# Shaping a minibinder against a HicA family toxin

The target is a bacterial HicA family toxin, part of a type II toxin-antitoxin system. Its binding site spans a helix, several strands and nearby loops, where arginines and histidines lie alongside nonpolar side chains and exposed backbone.

Target sequence: MPKLPVISGQEAARVLERAGFDRLNRKQRGKGSHLLLVRHDPTKLITIPDHRELAPGTLRAIIRQADLSVDRFVELLRG

The binder has 93 residues and meets this site with its third and fourth helices.

Starting sequence: SNPLREMLADFLRKLLKEQGGKMSAKIRKDVEEVYEEVLKLDDPEELLDKLNKLINIAKGDSELAEIILEFLDEFIDKFEEEEKKEAAAAKAQ

Computed backbone of the complex, before any changes:
Amino acid sequence: MPKLPVISGQEAARVLERAGFDRLNRKQRGKGSHLLLVRHDPTKLITIPDHRELAPGTLRAIIRQADLSVDRFVELLRG
Amino acid sequence: SNPLREMLADFLRKLLKEQGGKMSAKIRKDVEEVYEEVLKLDDPEELLDKLNKLINIAKGDSELAEIILEFLDEFIDKFEEEEKKEAAAAKAQ
């Protein structure tokens, strides 16, 4: 079982960009900002909290929502 | 009880009551289905997955999507708070 990395929301967003997602510009409301990413064909939206360190459950959900294995996610993180 | 489920269920009930008349029939049906699924879930990660599904149901309705994204900020903060509590409790054993 591959270990989940300990990473920020910004780092997770970069991995999703490498996996084919694009960041959407979205006006931030007050505090508590989130990163919004989209994949096309078909359109799928994923949100990532812009936190210094993502909780493991949050990261697991993001990876699953992106249709990635943990192994593939880690490969993209390193590469 | 499960505070994450209660929070998400309360949001969905209110969303359907206040915005349901403005939703397309397909969107309203899909949101109702998510609501029924949420009532049966206890796992925080599954609840977060349902919120993501809700955002994707609303992607073609910008007003609805903004309402859901505003709720997302509060829900994720609560989710991470609850996950920290569970991790701390598990380490204390």
């Amino acid at each position: 079982m591959p270990k989940l990395p300990v990473i920020s929301g910004q780092e997770a967003a970069r991995v999703l960009e490498r996996a084919g997602f694009d960041r959407l510009n979205r006006k931030q409301r007050g505090k508590g900002s989130h990163l919004l990413l989209v994949r096309h064909d078909p359109t799928k939206l994923i949100t990532i909290p812009d936190h210094r360190e993502l909780a493991p459950g949050t990261l697991r959900a993001i990876i699953r929502q992106a249709d990635l294995s943990v192994d593939r996610f880690v490969e993209l993180l390193r590469g | 009880s499960n505070p994450l489920r209660e929070m998400l269920a309360d949001f969905l009930r209110k969303l359907l009551k206040e915005q349901g008349g403005k939703m397309s029939a397909k969107i309203r049906k899909d949101v109702e289905e998510v609501y029924e699924e949420v009532l049966k879930l206890d796992d925080p990660e599954e609840l977060l997955d349902k919120l993501n599904k809700l955002i994707n149901i609303a992607k073609g309705d910008s007003e609805l999507a903004e309402i859901i994204l505003e709720f997302l900020d509060e829900f994720i903060d609560k989710f991470e708070e609850e996950e920290k509590k569970e991790a701390a409790a598990a380490k204390a054993q």

All structures and outcomes here are computed predictions, and none has been checked by experiment. Each step makes one edit to the baseline, the best binder design so far, and is compared with it.

## Helix 3 and the rim of helix 4

Q: If glycine in place of Asn52 were adopted, would it be worth keeping for predicted binding?

A: Not especially; predicted binding barely changes, and the baseline stays. On helix 3, Asn52 hydrogen-bonds to the target's Gln65 and Leu45 backbone. Glycine only grazes target Val38, Thr43 and Leu45, and the binder sits differently, which may offset the lost bonds.

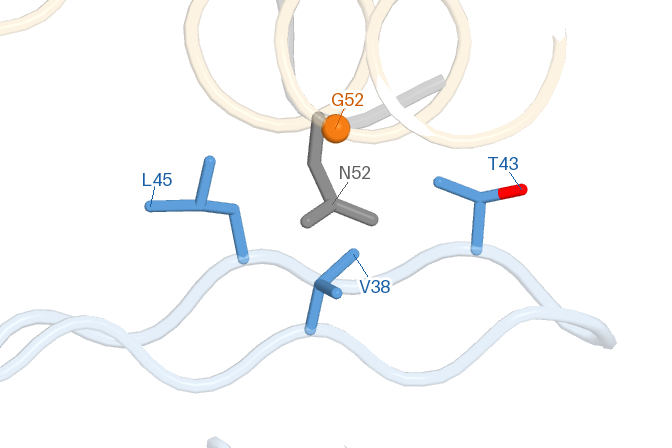
Glycine (orange) in place of Asn52 (gray), with target Val38, Thr43 and Leu45 (blue) and the old binder laid onto the new pose. The close-ups each come from a single predicted structure, whose polar contacts are dashed; some don't hold up in repeat predictions, and the text doesn't count them.

Q: Would the variant with valine in place of Asn56 be expected to bind less well than the baseline?

A: Yes, less well in the prediction. Asn56 lies against target Lys44 and Leu45 and hydrogen-bonds to the Leu45 backbone. Valine's side chain cannot make that bond, a possible reason the variant has no reliable placement.

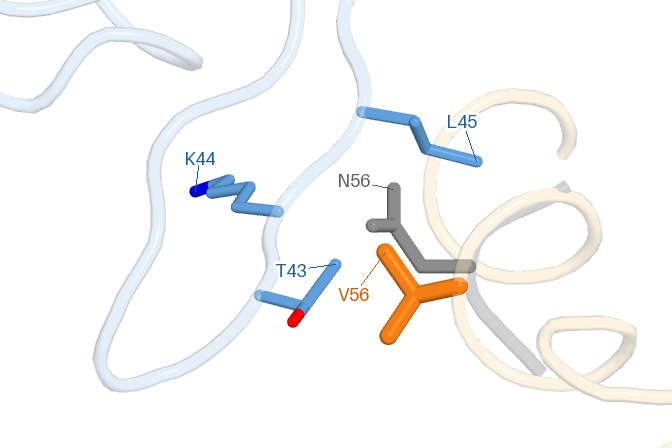
Valine in place of Asn56, overlaid on the earlier pose, with target Thr43, Lys44 and Leu45.

Q: Assume glutamine is introduced in place of Asp49. Is binding predicted to drop?

A: Yes, it is predicted to drop. Asp49 forms a salt bridge with target Arg64 and a hydrogen bond with target Gln65. Glutamine is polar but neutral and leaves the docking uncertain, suggesting that the charge matters.

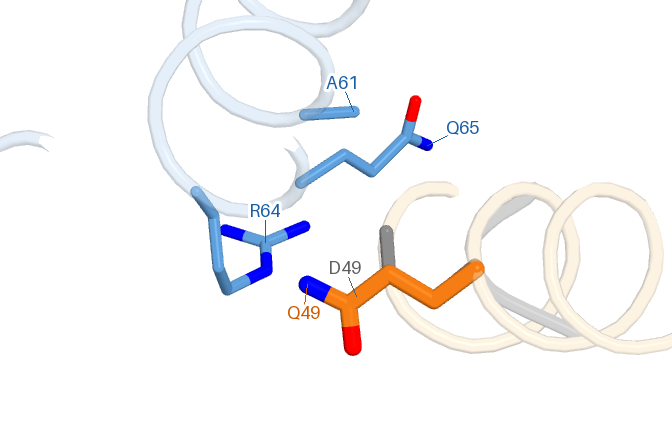
Glutamine in place of Asp49, overlaid on the earlier pose, with target Ala61, Arg64 and Gln65.

Q: If proline in place of Asp77 were adopted, would it be worth keeping?

A: No, predicted binding declines. Asp77 hardly reaches target His51, so lost contact does little to explain why no clear pose emerges. Proline lacks a backbone amide hydrogen and probably disturbs helix 4.

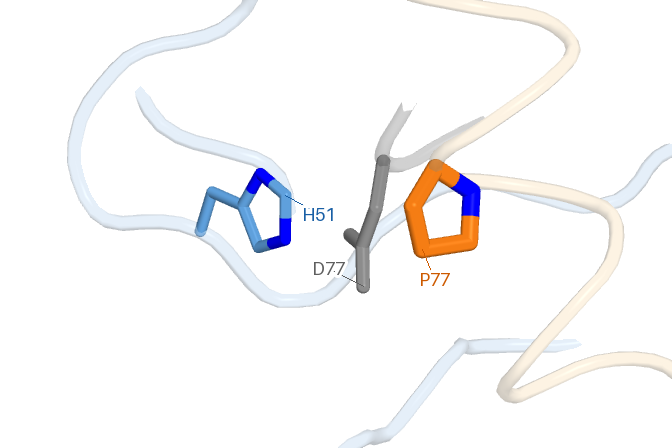
Proline in place of Asp77, with target His51.

Q: Would threonine in place of Asn52 make the modelled binding weaker than the baseline's?

A: Yes, it is modelled as weaker, with no dependable pose. Threonine is shorter and branched, and may be unable to copy asparagine's bonds to target Leu45 and Gln65 or to allow the alternative seating seen with glycine.

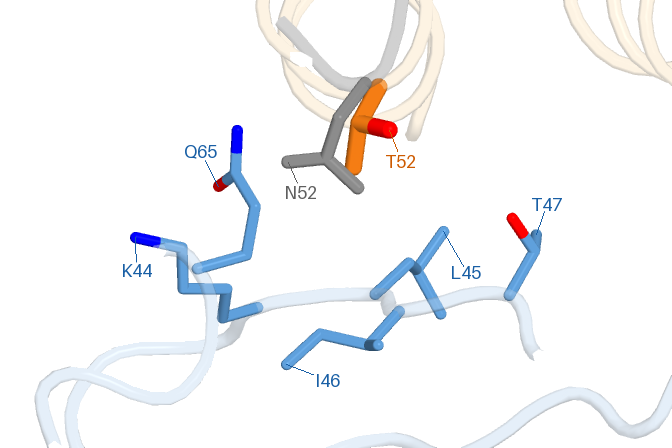
Threonine in place of Asn52, with target Leu45, Thr47 and Gln65.

Q: Assume lysine goes in place of Asp49. Is binding predicted to fall?

A: Yes, a fall is predicted, and the binder's position is uncertain. A positive side chain replaces the partner of target Arg64 and may repel it. Like glutamine, lysine points to a need for an acid here.

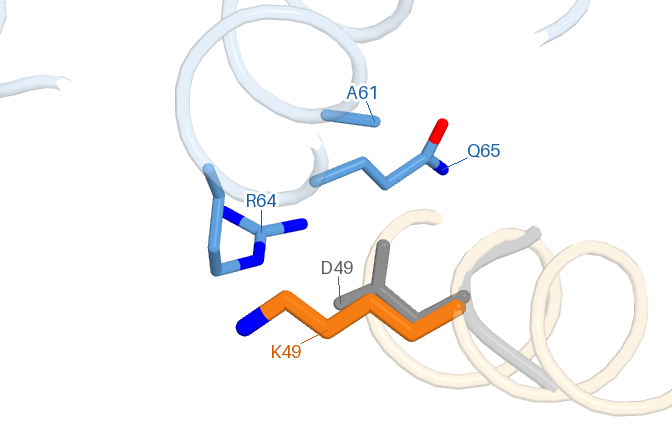
Lysine in place of Asp49, overlaid on the earlier pose, with target Ala61, Arg64 and Gln65.

## Acids facing histidines and arginines

Q: If serine in place of Asp73 were adopted, would it earn its place?

A: No, computed binding declines. Asp73, on helix 4, hydrogen-bonds to target His34. Serine gives no trustworthy arrangement, perhaps because its hydroxyl lacks the carboxylate's reach and charge.

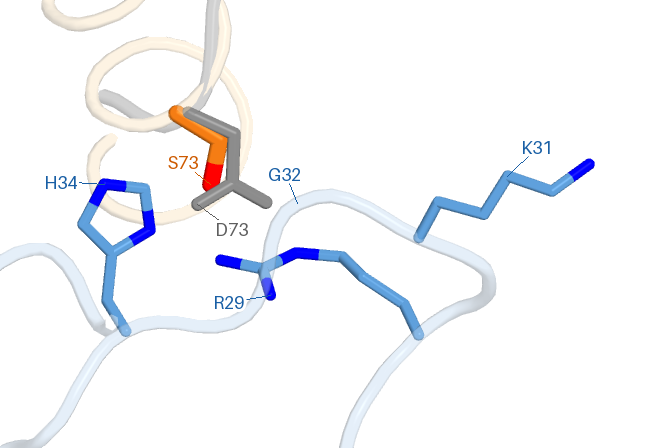
Serine in place of Asp73, overlaid on the earlier pose, with target Arg29, Gly32 and His34.

Q: Would the variant with glutamine in place of Glu45 be expected to bind less well?

A: Yes, weaker binding is expected. Glu45, on helix 3, rests against target Gly57 and forms salt bridges with target Arg60 and Arg64. Glutamine has nearly the same shape yet cannot be placed reliably, which implicates the missing charge.

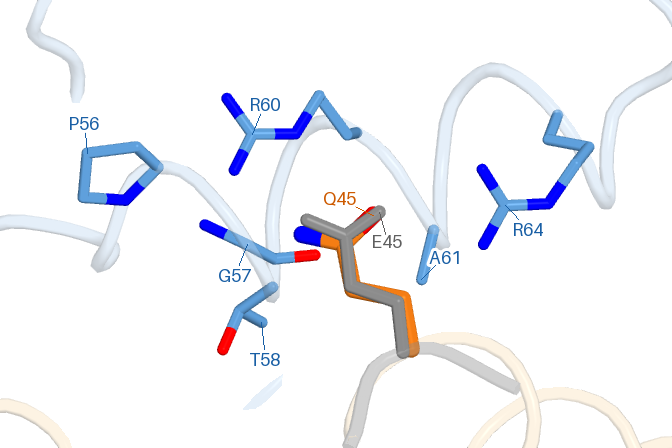
Glutamine in place of Glu45, overlaid on the earlier pose, with target Gly57, Arg60 and Arg64.

Q: Assume lysine is introduced in place of Glu80. Is binding predicted to drop?

A: Yes, it drops in the prediction. Glu80, on helix 4, hydrogen-bonds to target His51 and touches target Ala55. Lysine leaves the pose unresolved, and its charge probably suits this basic site poorly.

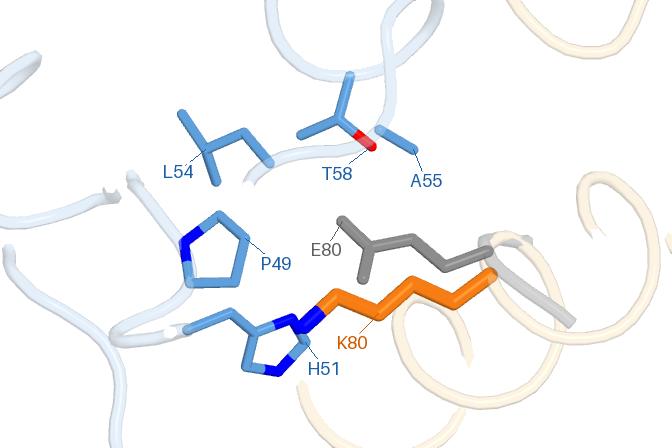
Lysine in place of Glu80, overlaid on the earlier pose, with target His51, Ala55 and Thr58.

## The start of helix 4 and its neighboring helix

Q: If leucine in place of Ala65 were adopted, would it be worth keeping?

A: Yes, predicted binding improves greatly, and this becomes the baseline. Ala65 makes no lasting contact, whereas leucine reaches target Arg26, plausibly covering the nonpolar stem of that side chain. Binder Asp73 also gains contact with target Gly32.

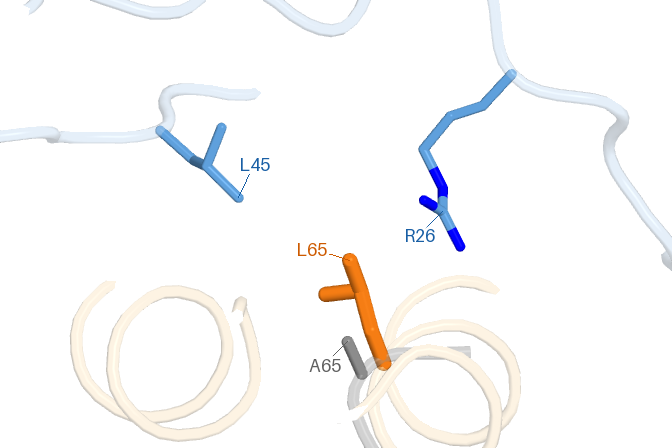
Leucine in place of Ala65, with target Arg26 and Leu45.

Q: Would the variant with tyrosine in place of Asn56 be predicted to bind less well than this baseline?

A: Yes, far less well in the prediction, with no settled pose. A bulky ring seems no more able than valine to reproduce asparagine's close fit and hydrogen bond at the target's Leu45 backbone.

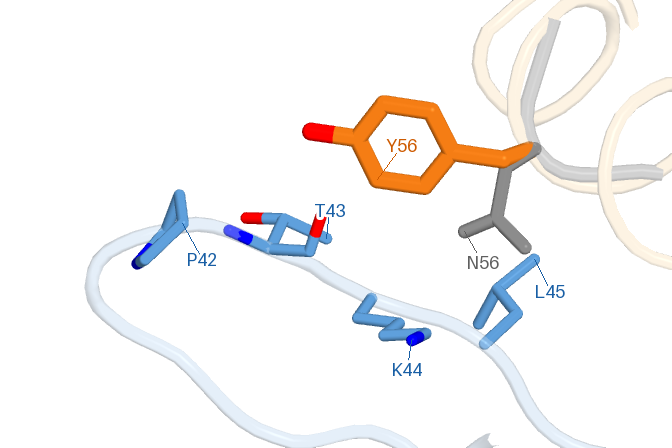
Tyrosine in place of Asn56, overlaid on the earlier pose, with target Thr43, Lys44 and Leu45.

Q: Assume histidine goes in place of Glu45. Is binding predicted to fall?

A: Yes, it is predicted to fall steeply, and the docking becomes unclear. Mostly neutral, histidine presumably cannot replace glutamate's salt bridges to target Arg60 and Arg64.

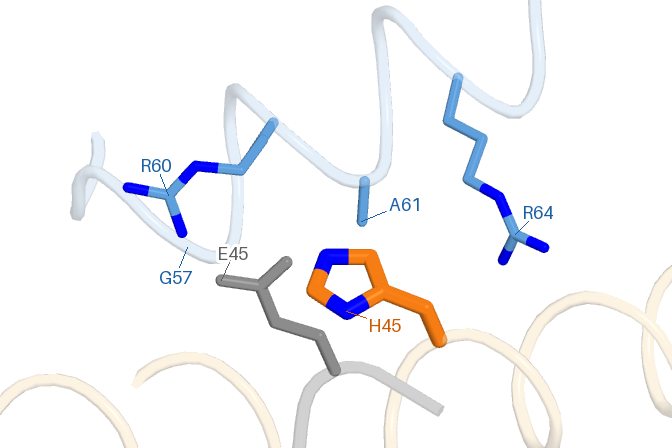
Histidine in place of Glu45, with target Gly57, Arg60, Ala61 and Arg64.

Q: If aspartate in place of Glu66 were adopted, would it deserve to stay?

A: Yes, modelled binding improves, and the edit joins Leu65 in the baseline. Both acids form a salt bridge with target Arg26 and lie against target Arg29, so these contacts do not explain the gain. Binder Glu70 newly touches target Gly30, hinting that the shorter acid lets that loop fit more closely.

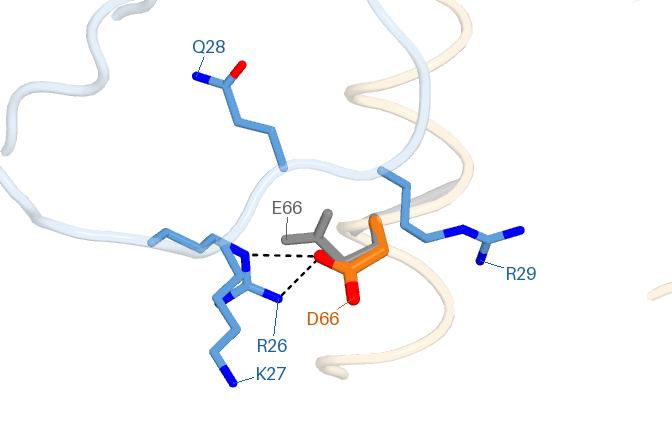
Aspartate in place of Glu66, with target Arg26, Lys27, Gln28 and Arg29.

## Across the target's strands

Q: Would histidine in place of Asp73 give weaker predicted binding than the baseline?

A: Yes, much weaker binding is predicted. Asp73 nestles against target Gly32 and His34, hydrogen-bonding to the latter, while the variant has no convincing placement. Together with serine, this suggests that the spot wants a compact acid.

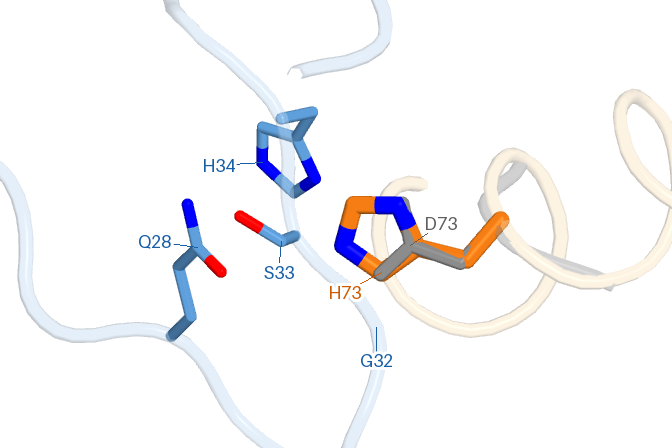
Histidine in place of Asp73, overlaid on the earlier pose, with target Gly32, Ser33 and His34.

Q: Assume asparagine is introduced in place of Leu72. Is binding predicted to drop?

A: No, it is predicted to stay about level, and the baseline is unchanged. Leucine rests on target Thr47, and asparagine hydrogen-bonds to it instead. The pose shifts: binder Glu45 moves its packing from target Gly57 and Arg60 to Ala61 and Arg64, and binder Leu48 leaves target Ala61. Gains and losses may roughly cancel.

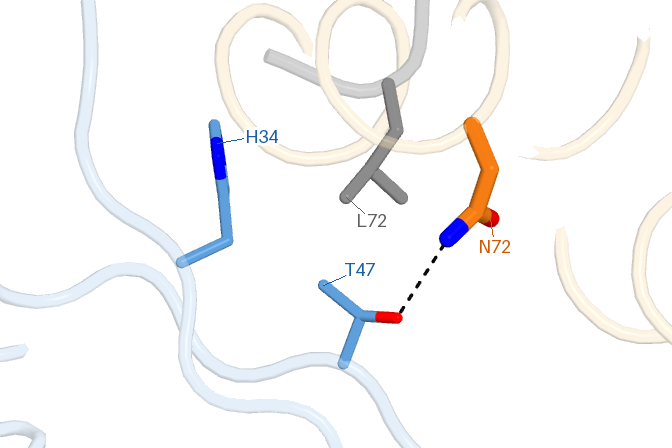
Asparagine in place of Leu72, with target His34 and Thr47.

Q: If glycine in place of Asn52 were adopted in the present baseline, would it be worth keeping?

A: No, predicted binding declines sharply. The bond to the target's Leu45 backbone and the contact with its Gln65 give way to faint touches on its Val38, Thr43 and Leu45, again in a different pose. This edit makes little difference in the starting design, so perhaps the alternative seating can match only the weaker baseline.

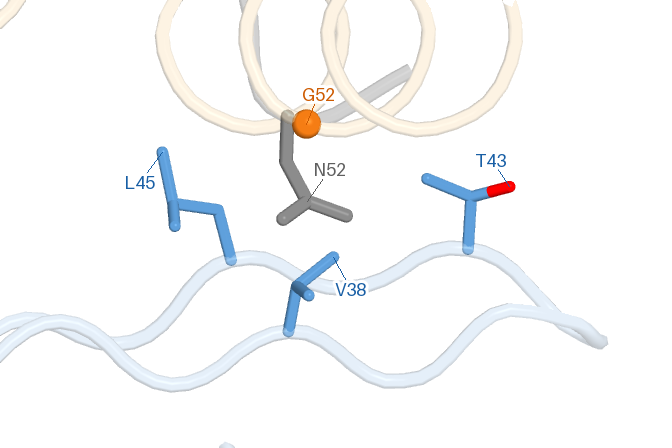
Glycine in place of Asn52, with target Val38, Thr43 and Leu45 and the old binder laid onto the new pose.

Q: Would the variant with tyrosine in place of Leu72 be expected to bind less well than the baseline?

A: No, it is expected to bind far better, and it becomes the baseline. Tyrosine keeps leucine's contact with target Thr47, hydrogen-bonds to that residue's backbone and extends to target Pro49. It appears to unite packing and hydrogen bonding, where leucine and asparagine each offer one. Binder Leu65, Leu69 and Ile76 also gain contacts with target Leu45, Leu36 and Thr58, respectively. In exchange, binder Asp49 and Asn52 lose their hydrogen bonds to target Gln65 and Leu45, and binder Asn56 parts from target Lys44.

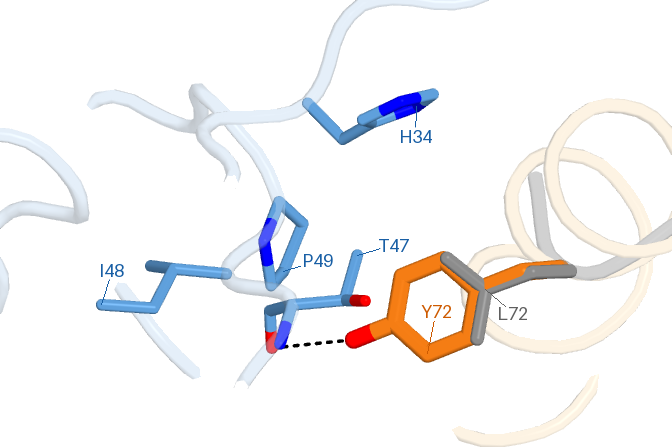
Tyrosine in place of Leu72, with target His34, Thr47, Ile48 and Pro49.

## Along the target's helix

Q: Assume tyrosine goes in place of Glu45. Is binding predicted to drop?

A: Yes, a large drop is predicted. The ring lies against target Arg60, Ala61 and Arg64, and tyrosine hydrogen-bonds to the target's Gly57 backbone, but the salt bridges vanish. The pose shifts, and binder Asn56 trades its bond to the target's Leu45 backbone for one to Thr43. The new contacts apparently cannot make up for the lost charge.

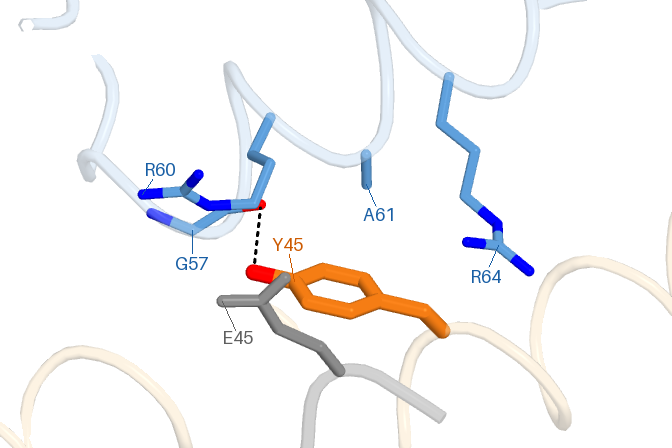
Tyrosine in place of Glu45, with target Gly57, Arg60, Ala61 and Arg64.

Q: If lysine in place of Glu83 were adopted, would it be worth keeping?

A: No, computed binding declines. Glu83, on helix 4, hydrogen-bonds to the target's Gly57 backbone and forms a salt bridge with its Arg60. Lysine puts a positive charge beside that arginine, probably turning attraction into repulsion. Binder Tyr72 gains contact with target His34, seemingly too little to compensate.

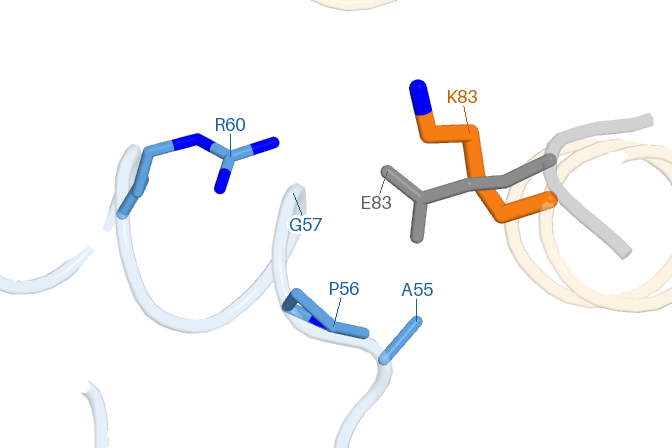
Lysine in place of Glu83, with target Ala55, Pro56, Gly57 and Arg60.

## The whole interface

The best design overall carries leucine in place of Ala65, aspartate in place of Glu66 and tyrosine in place of Leu72. It is predicted to bind far better than the start, with a confidently modelled interface.

Final sequence: SNPLREMLADFLRKLLKEQGGKMSAKIRKDVEEVYEEVLKLDDPEELLDKLNKLINIAKGDSELLDIILEFYDEFIDKFEEEEKKEAAAAKAQ

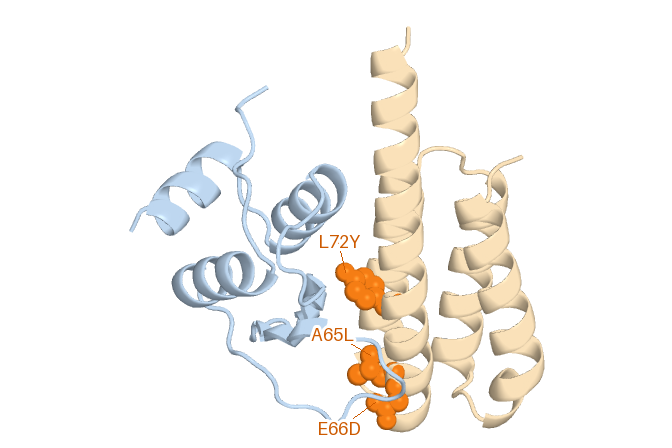
The final complex, with the target pale blue, the binder pale orange and side chains that differ from the start as orange spheres.

The predictions favor acids facing this target's arginines and histidines. Binder Glu45 pairs with target Arg60 and Arg64, and none of its neutral replacements matches it. Binder Asp49, Asp73, Glu80 and Glu83 meet target Arg64, His34, His51 and Arg60, respectively. At binder position 66, facing target Arg26, aspartate is preferred to the longer glutamate.

They also favor side chains on helix 4 that are large enough to reach the target and pack against it: leucine at 65, against target Arg26 and Leu45, and tyrosine at 72, covering target Thr47 and Pro49 while hydrogen-bonding to the backbone. On helix 3, the preference is for compact amides, with binder Asn52 against target Gln65 and binder Asn56 bonded to the target's Leu45 backbone.

The predictions argue against neutralizing or reversing the binder's interface acids, putting branched or bulky substitutes where those asparagines sit, and placing proline within helix 4. They also disfavor glycine at binder position 52 once the interface has improved, so an edit tolerated in one baseline needs checking again in the next.